# A nanobody interface with a Bdellovibrionales lytic transglycosylase domain protein

The starting design was a 114-residue nanobody seated on a largely helical surface of its target, a lytic transglycosylase domain-containing protein from Bdellovibrionales. All structures here were predicted, and every binding outcome was computed from them rather than measured.

Target sequence: MKTKQFTKWSFVIISAFTLSFYVENLFAAYDDHAGQGEISSATVSRLVHARELLGSSYEGSLAEKSASMPSVTNFVYTTFQEKLDGKWKKYAANLSATIISESERFGIDPIFVMAVIQTESQFDPTIIGSFGEIGLMQIKPDTAKWIAQKQGIAWKGKSTLKNPVMNVRIGIAYMSFLRKNFSGAARHYVAAYNMGPANVRKLASQSIQPKEYSSRVMTNYNQIYGMLVKVDAVAKL

Starting nanobody: QVQLQESGGGLVQAGGSLRLSCAASGSISSRSIAGWYRQAPGKQREFVAISFSRDGIYAGSVKGRFTISRDNAKNTVYLQMNSLEPEDTAVYYCNVMEDIDEYWGQGTQVTVSA

Structure prediction before any mutation:
């Protein structure tokens, strides 16, 4: 017959086994979580900025859905190959590498950079704006000179901006500056990319929030994410 | 002033492998974009692969067969070329872009016989 002694020994065995099992399952969960950590630092950086841009619209968004993708690099490259014309196609690889690298460095979503490029120039590196804005990201030379100096980039005049790779590098750095200047308030710093930070602050002192430019950028942003998710779905077939 | 020196080219049978190396004479920034281009006789120079950070971009014709890698401590860029085809026959050029400055090597010949 089993006695009080057997009951005590059974309880100790169950307790020790349960504790050991709990600890092993905790380490297994950590290993599974680490193994499921396919999310790279580049993807984390991208989605942190996507959440900032979309605000309450981030949950259920195409940007959130893209978290399972291994990389956006090939999509960016393919997009530049499709959209650049003629002699400019030779820059597709370097433009893509620059956008991915500089976006990660500054914590900016590279898809947002592509949305700005679409809005500003429609991927045409030759565009000169009415106020002397140059190239893919439509940067004024005085702004670019100042940003280049802050970034330790050799400034060789307007020719620096006519190189499409340098244009995008400076444009991303300027967007990062604006983002910090407005403490991450996307509706302000996106507008400031178009009209300048001083004008946005002047309008804000009058309780006016300019929305026209930001709306165009975010429309393009959502469309580009739609294409990214579509391309990923096709590749998995 | 950065000078680039390619090596590792040569003659190989189809299906074979070669490893190209590109040594830089001076230190290059870890943020520079380094890569390989090629030019077949009578054709324009074309993109093969670039390496940046810990990522790479490949031309469609070489993806899955070629692997670019980079050793920043040695200032060297590598191109591992597997499953070589006669269409891969070309002069292969190393390229480095640092800011506005672009540097090219002299090229190394790769010949893939049927």
């Amino acid at each position: 017959m089993k006695t009080k002694q057997f009951t005590k020994w059974s309880f100790v065995i169950i307790s020790a086994f349960t504790l050991s099992f709990y600890v092993e399952n905790l380490f297994a969960a950590y290993d599974d979580h680490a193994g499921q950590g396919e999310i790279s630092s580049a993807t984390v950086s991208r989605l942190v900025h996507a959440r900032e841009l979309l605000g309450s619209s981030y949950e259920g968004s195409l940007a959130e859905k893209s978290a399972s993708m291994p990389s956006v690099t090939n999509f960016v490259y393919t997009t530049f190959q499709e959209k650049l014309d003629g002699k400019w196609k030779k820059y597709a690889a370097n433009l893509s590498a620059t956008i991915i690298s500089e976006s990660e460095r500054f914590g900016i979503d590279p898809i947002f950079v592509m949305a700005v490029i679409q809005t500003e120039s429609q991927f045409d590196p030759t565009i000169i704006g009415s106020f002397g804005e140059i190239g893919l990201m439509q940067i004024k030379p005085d702004t670019a000179k100042w940003i280049a100096q802050k970034q330790g980039i050799a400034w060789k005049g307007k020719s620096t901006l006519k190189n499409p790779v340098m244009n995008v590098r400076i444009g991303i750095a300027y967007m990062s500056f604006l983002r910090k200047n407005f403490s991450g308030a996307a509706r302000h710093y996106v507008a400031a990319y178009n009209m300048g930070p001083a004008n946005v602050r002047k309008l804000a002192s009058q309780s006016i929030q300019p929305k026209e430019y930001s709306s165009r950028v975010m429309t393009n942003y959502n469309q580009i994410y739609g294409m990214l998710v579509k391309v990923d779905a096709v590749a998995k077939l | 002033q950065v000078q680039l020196q390619e090596s590792g080219g040569g003659l190989v049978q189809a299906g074979g492998s070669l490893r190209l190396s590109c040594a830089a004479s001076g230190s290059i920034s870890s943020r520079s974009i380094a890569g390989w281009y090629r030019q077949a006789p009578g054709k324009q120079r074309e993109f093969v692969a670039i390496s940046f950070s810990r990522d790479g971009i490949y031309a469609g014709s070489v993806k899955g067969r070629f692997t670019i890698s980079r050793d920043n401590a040695k200032n060297t860029v590598y191109l591992q070329m597997n499953s070589l085809e006669p269409e891969d026959t070309a002069v292969y050029y190393c390229n480095v872009m640092e800011d506005i400055d672009e540097y090219w090597g002299q090229g190394t010949q790769v010949t893939v016989s049927a």

Residues were numbered sequentially along each chain, without an antibody numbering scheme. The nanobody's Ile33, Phe47, Ile50, Phe52, Ile57 and Met97 formed a hydrophobic patch over target Thr73, Tyr77 and the helical stretch from Ala93 to Ile100. In CDR3, Asp99 and Asp101 made salt bridges with target Arg169 and Lys156, respectively. Each mutant was compared with its parent, the best design up to that point.

## CDR1, CDR3 and the target helices

The predicted effect of R31A was strongly negative. Arg31 in CDR1 had rested against target Arg105, close to the like charges of that residue and Arg169. Alanine might have been expected to relieve repulsion, yet the mutant could not be placed reliably on the target. The old contacts did not readily explain this.

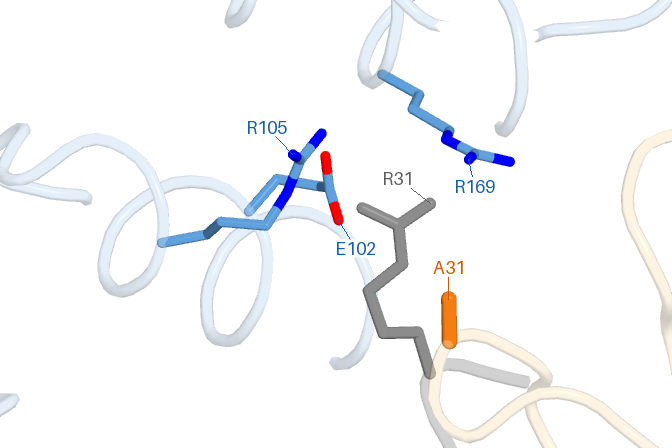
The R31A site, with the old side chain in gray, the new one in orange, and target Glu102, Arg105 and Arg169 in blue. Here and below, any dashes link polar atoms that lie close in one sampled model; some don't hold up in repeat predictions, and the text doesn't count them.

With D99F, predicted affinity fell sharply. Asp99 had touched target Met166 and paired with Arg169, whereas the mutant had no dependable binding mode. Either the missing charge or the bulk of the ring could have been responsible.

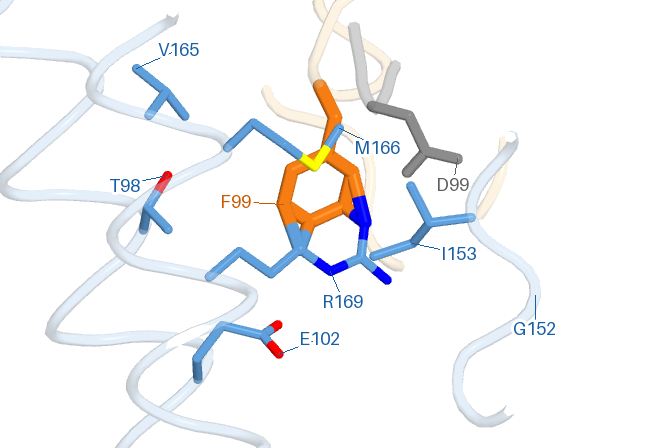
D99F among target residues including Val165, Met166 and Arg169.

A mutant combining I33E, I50F and I100P came out far behind in the prediction. The nanobody's Ile33 had lain against target Asn94 and Ala97, its Ile50 against Ala93, and its Ile100 against Lys156 and Thr160. No convincing complex remained. A charge in the hydrophobic patch, a larger ring and a backbone-restricting proline were all plausible causes, but their effects could not be separated.

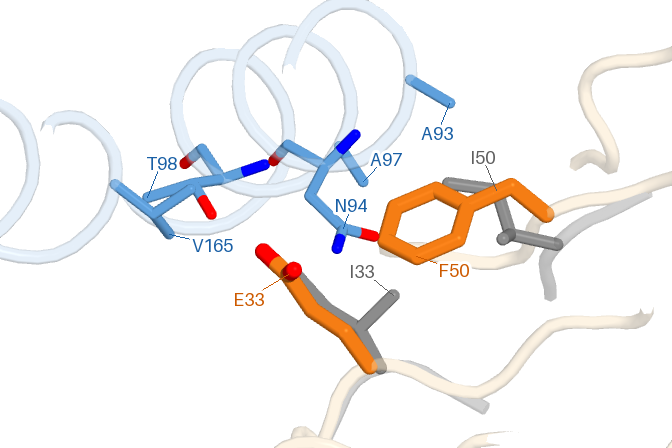
I33E and I50F, with the mutant laid onto the parent's pose, near target Ala93, Asn94 and Ala97.

R31W made the modelled interaction much weaker. Tryptophan offered ample surface to replace arginine's packing on target Arg105, but the nanobody's placement again became uncertain. Since both a small and a large nonpolar residue had failed, the position probably benefited from arginine's flexible reach or its charge, perhaps because target Glu102 lay nearby.

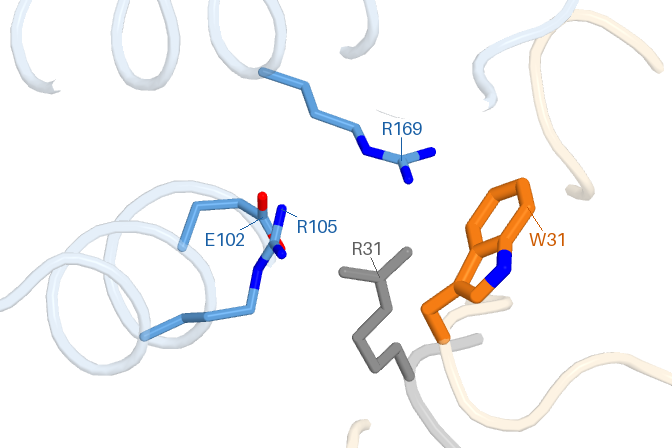
R31W beside target Glu102, Arg105 and Arg169.

I33T left predicted affinity essentially unchanged. Threonine exchanged packing on target Asn94 and Ala97 for a hydrogen bond to Asn94. Elsewhere, nanobody Ile50 reached target Asn94, Met97 reached Tyr91, and Arg54 paired with Glu104, while Asp99 lost its salt bridge to target Arg169. A small, branched polar residue thus appeared tolerable here, although the mutation was not kept.

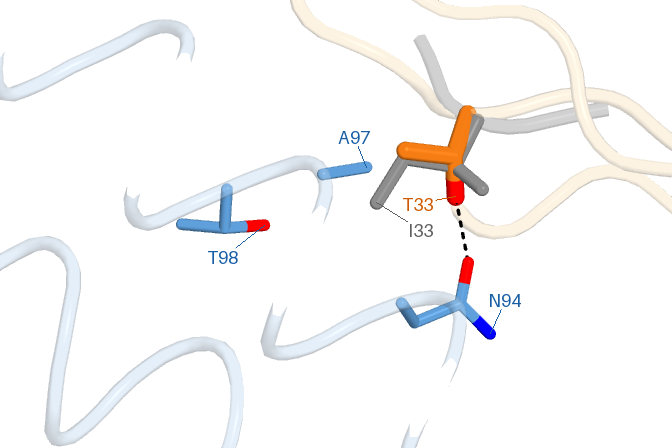
I33T alongside target Asn94, Ala97 and Thr98.

For D99I, the predicted effect was large and negative. Aspartate's contacts with target Met166 and Arg169 gave way to an ill-defined complex, as they had with phenylalanine. Because the I33T mutant had lost the same salt bridge at no net cost, hydrophobic bulk seemed the likelier problem. The starting design remained the parent.

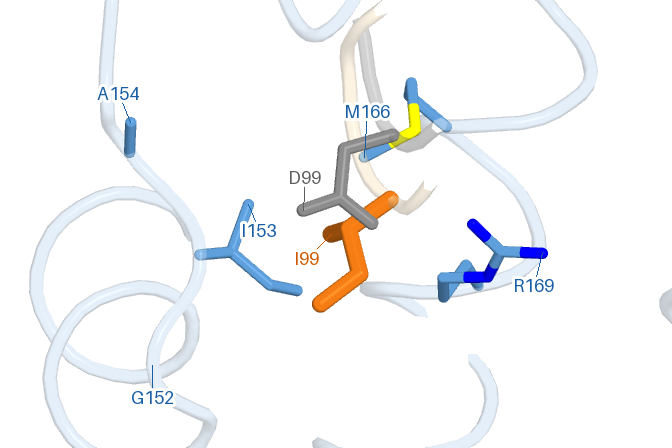
D99I with target Gly152, Ile153, Ala154, Met166 and Arg169.

## The CDR2 loop and the CDR3 edge

With D55R, predicted affinity rose sharply. Asp55 in CDR2 had packed against target Thr73 and hydrogen-bonded to it. Arginine instead lay against target His33 and formed a salt bridge with Glu104. The nanobody shifted, bringing its Tyr58 and Lys63 onto target Tyr30, in a strand near the N-terminus. The longer, positive side chain apparently reached an acidic site unsuited to aspartate and helped extend the interface. This mutant became the parent.

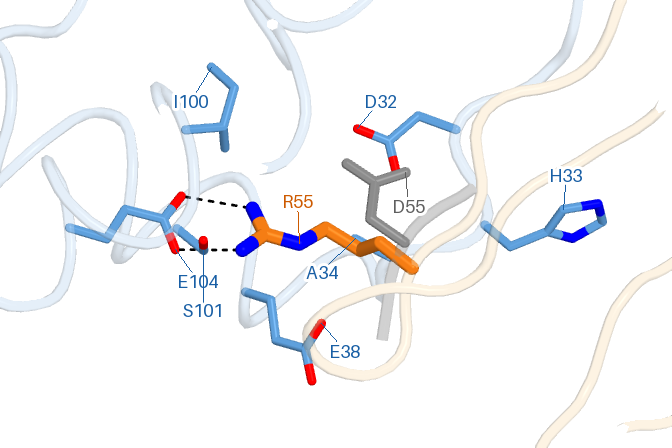
D55R amid target residues including His33, Ser101 and Glu104.

The modelled interaction became far weaker when R55S, G56Y and Y58D were introduced together. Ser55 lost arginine's contacts with target His33 and Glu104 and only grazed Thr73. Tyr56 also brushed target Thr73, whereas glycine had been near Asp31 and Asp32, and Asp58 gave up packing on target Tyr30 for a marginal contact with Tyr77. As the nanobody moved, its Lys63 left Tyr30 too, and a new salt bridge from its Arg54 to target Glu104 did not compensate. Withdrawal from the strand probably mattered, though no single mutation could be blamed.

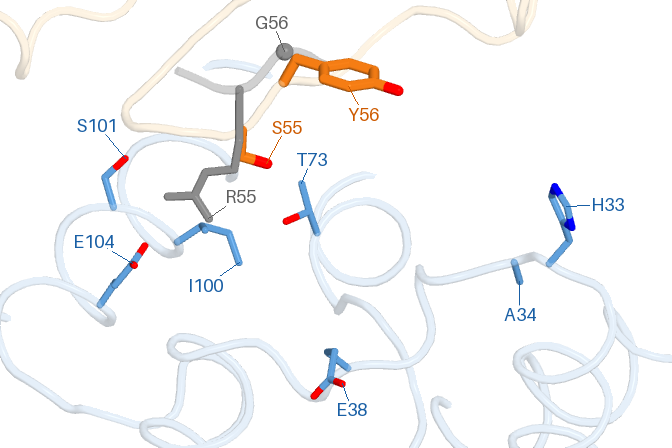
R55S and G56Y with target residues including His33, Thr73 and Glu104.

D99G came out ahead in the prediction. Glycine surrendered the salt bridge to target Arg169 and made only glancing contact with Asn163 and Met166. However, nanobody Ile100 gained packing on target Ser159 and Asn163, and nanobody Arg31 formed a salt bridge with target Glu102. Together with the phenylalanine and isoleucine results, this suggested that small size or backbone freedom at position 99 mattered more than charge. D99G was carried forward alongside D55R.

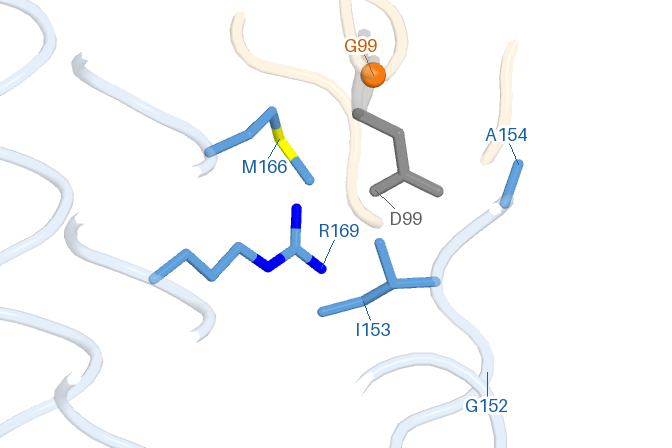
D99G near target Gly152, Ile153, Ala154, Met166 and Arg169.

## The target strand and the central patch

Predicted affinity dropped steeply for the combination of I33V, Y58K and D101F. In the parent, Ile33 touched target Asn94, Asp101 paired with target Lys156, and Tyr58 lay against target Tyr30 and Asp32 while hydrogen-bonding to Tyr30 backbone to backbone. The mutant had no trustworthy placement. Loss of the aromatic packing or of the salt bridge could have explained this, but neither was tested alone.

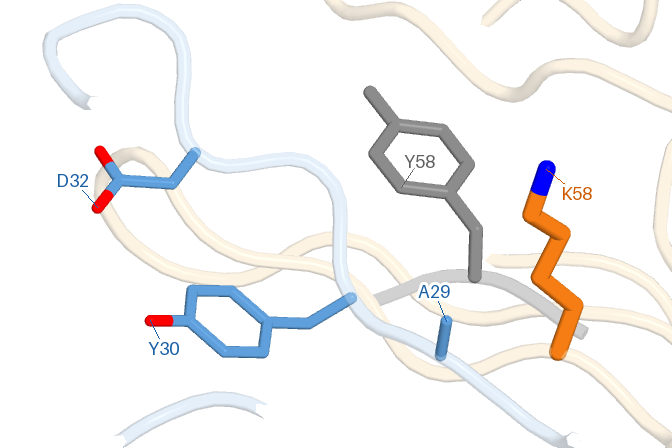
Y58K next to target Ala29, Tyr30 and Asp32.

G56T had a strongly negative predicted effect. The backbone of Gly56 had hydrogen-bonded to target Asp32, whereas threonine scarcely reached Tyr30 and Asp32. The nanobody was displaced, and its Arg31 separated from target Glu102, although new contacts appeared, including a hydrogen bond from its Ser53 to target Ser101. The close approach of the backbones probably depended on the absence of a side chain, consistent with the earlier mutant containing G56Y.

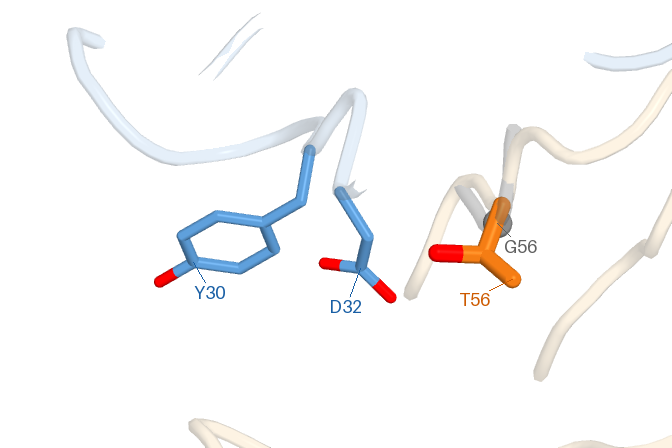
G56T beside target Tyr30 and Asp32, with the parent laid onto the mutant's pose.

The M97L mutant finished far behind its parent in the prediction. Leucine kept methionine's contact with target Val165 and added Asn94, and some new packing appeared elsewhere. However, nanobody Ile50 left target Ala97, Phe52 left Ser101, and Arg55 lost a salt bridge that it had been making with target Asp31. The branched side chain may have fitted less easily than flexible methionine, disturbing contacts well beyond its own site.

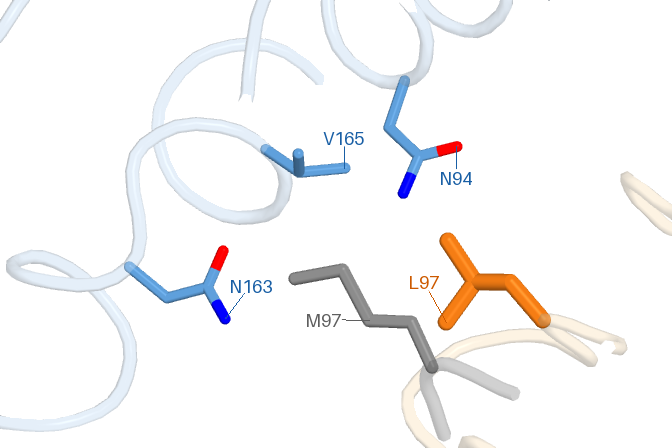
M97L with target Asn94, Asn163 and Val165.

Together, I33E, I57V and D101G greatly weakened the modelled interaction. Ile33 had contacted target Asn94, Ile57 had spanned target Thr73 and Ala97, and Asp101 had paired with target Lys156. The new complex was too uncertain for contacts to be assigned. Both glutamate at position 33 and removal of Asp101 had featured in earlier unfavorable mutants, which cast suspicion on them without isolating either.

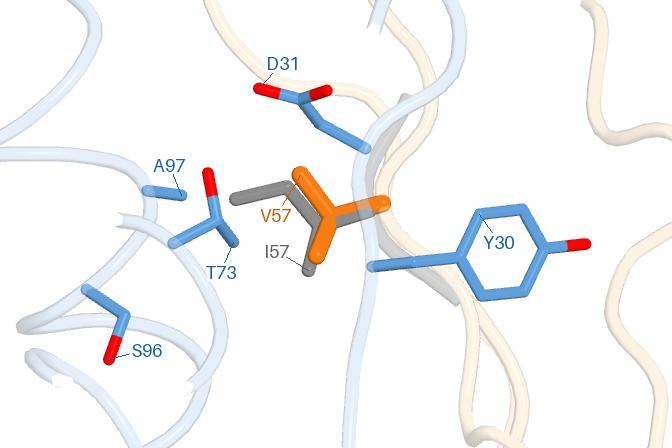
I57V, with the mutant laid onto the parent's pose, near target Thr73, Ser96 and Ala97.

For A34M, S53L and R54G together, the predicted effect was positive, and all three were kept. Position 34 had no consistent target contact before or after. Leu53, like serine, only skimmed target Ser101 and Glu102, and Gly54 brushed target His33 where arginine had brushed Asp32. The gains appeared at neighboring Arg55, which added packing on target Asp31 and Ile100 and a hydrogen bond to Ser101. The mutations may have helped the loop seat this arginine, though their individual roles were unresolved.

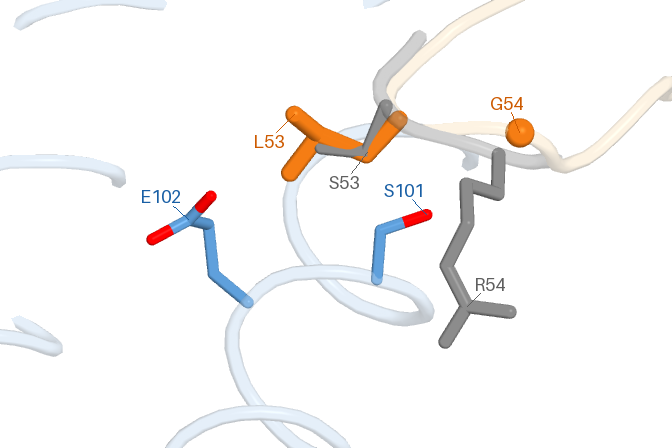
S53L and R54G beside target Ser101 and Glu102.

## The interface as a whole

The best design carried A34M, S53L, R54G, D55R and D99G. Its interface was modelled with confidence, and it came out far ahead of the starting design in the prediction.

Final nanobody: QVQLQESGGGLVQAGGSLRLSCAASGSISSRSIMGWYRQAPGKQREFVAISFLGRGIYAGSVKGRFTISRDNAKNTVYLQMNSLEPEDTAVYYCNVMEGIDEYWGQGTQVTVSA

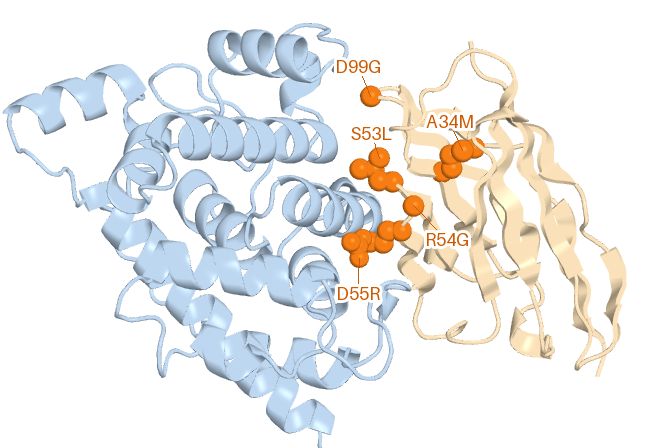
The whole final complex, with the target in pale blue, the nanobody in pale orange, and side chains that differ from the start as orange spheres.

The predictions favored a binder that covered the target helices with hydrophobic side chains, namely Ile33, Phe47, Ile50, Phe52, Ile57 and Met97, with threonine tolerated at position 33. Beside this patch, they favored arginine at position 55, reaching target Asp31 and Glu104. Nanobody Gly56, Tyr58 and Gly60 made backbone hydrogen bonds to target Asp32, Tyr30 and Ala28, respectively. Complementary charges lined the margins, where nanobody Arg31 met target Glu102, nanobody Asp101 met target Lys156, and the nanobody's own Glu102 met target Lys90. Glycine was preferred at position 99, next to an isoleucine that packed around target Thr160.

The predictions argued against nonpolar replacements for Arg31, hydrophobic bulk at position 99, a side chain at position 56 and leucine at position 97. More tentatively, since the evidence came from combined mutations, they also disfavored a negative charge at position 33 and the loss of Tyr58 or Asp101.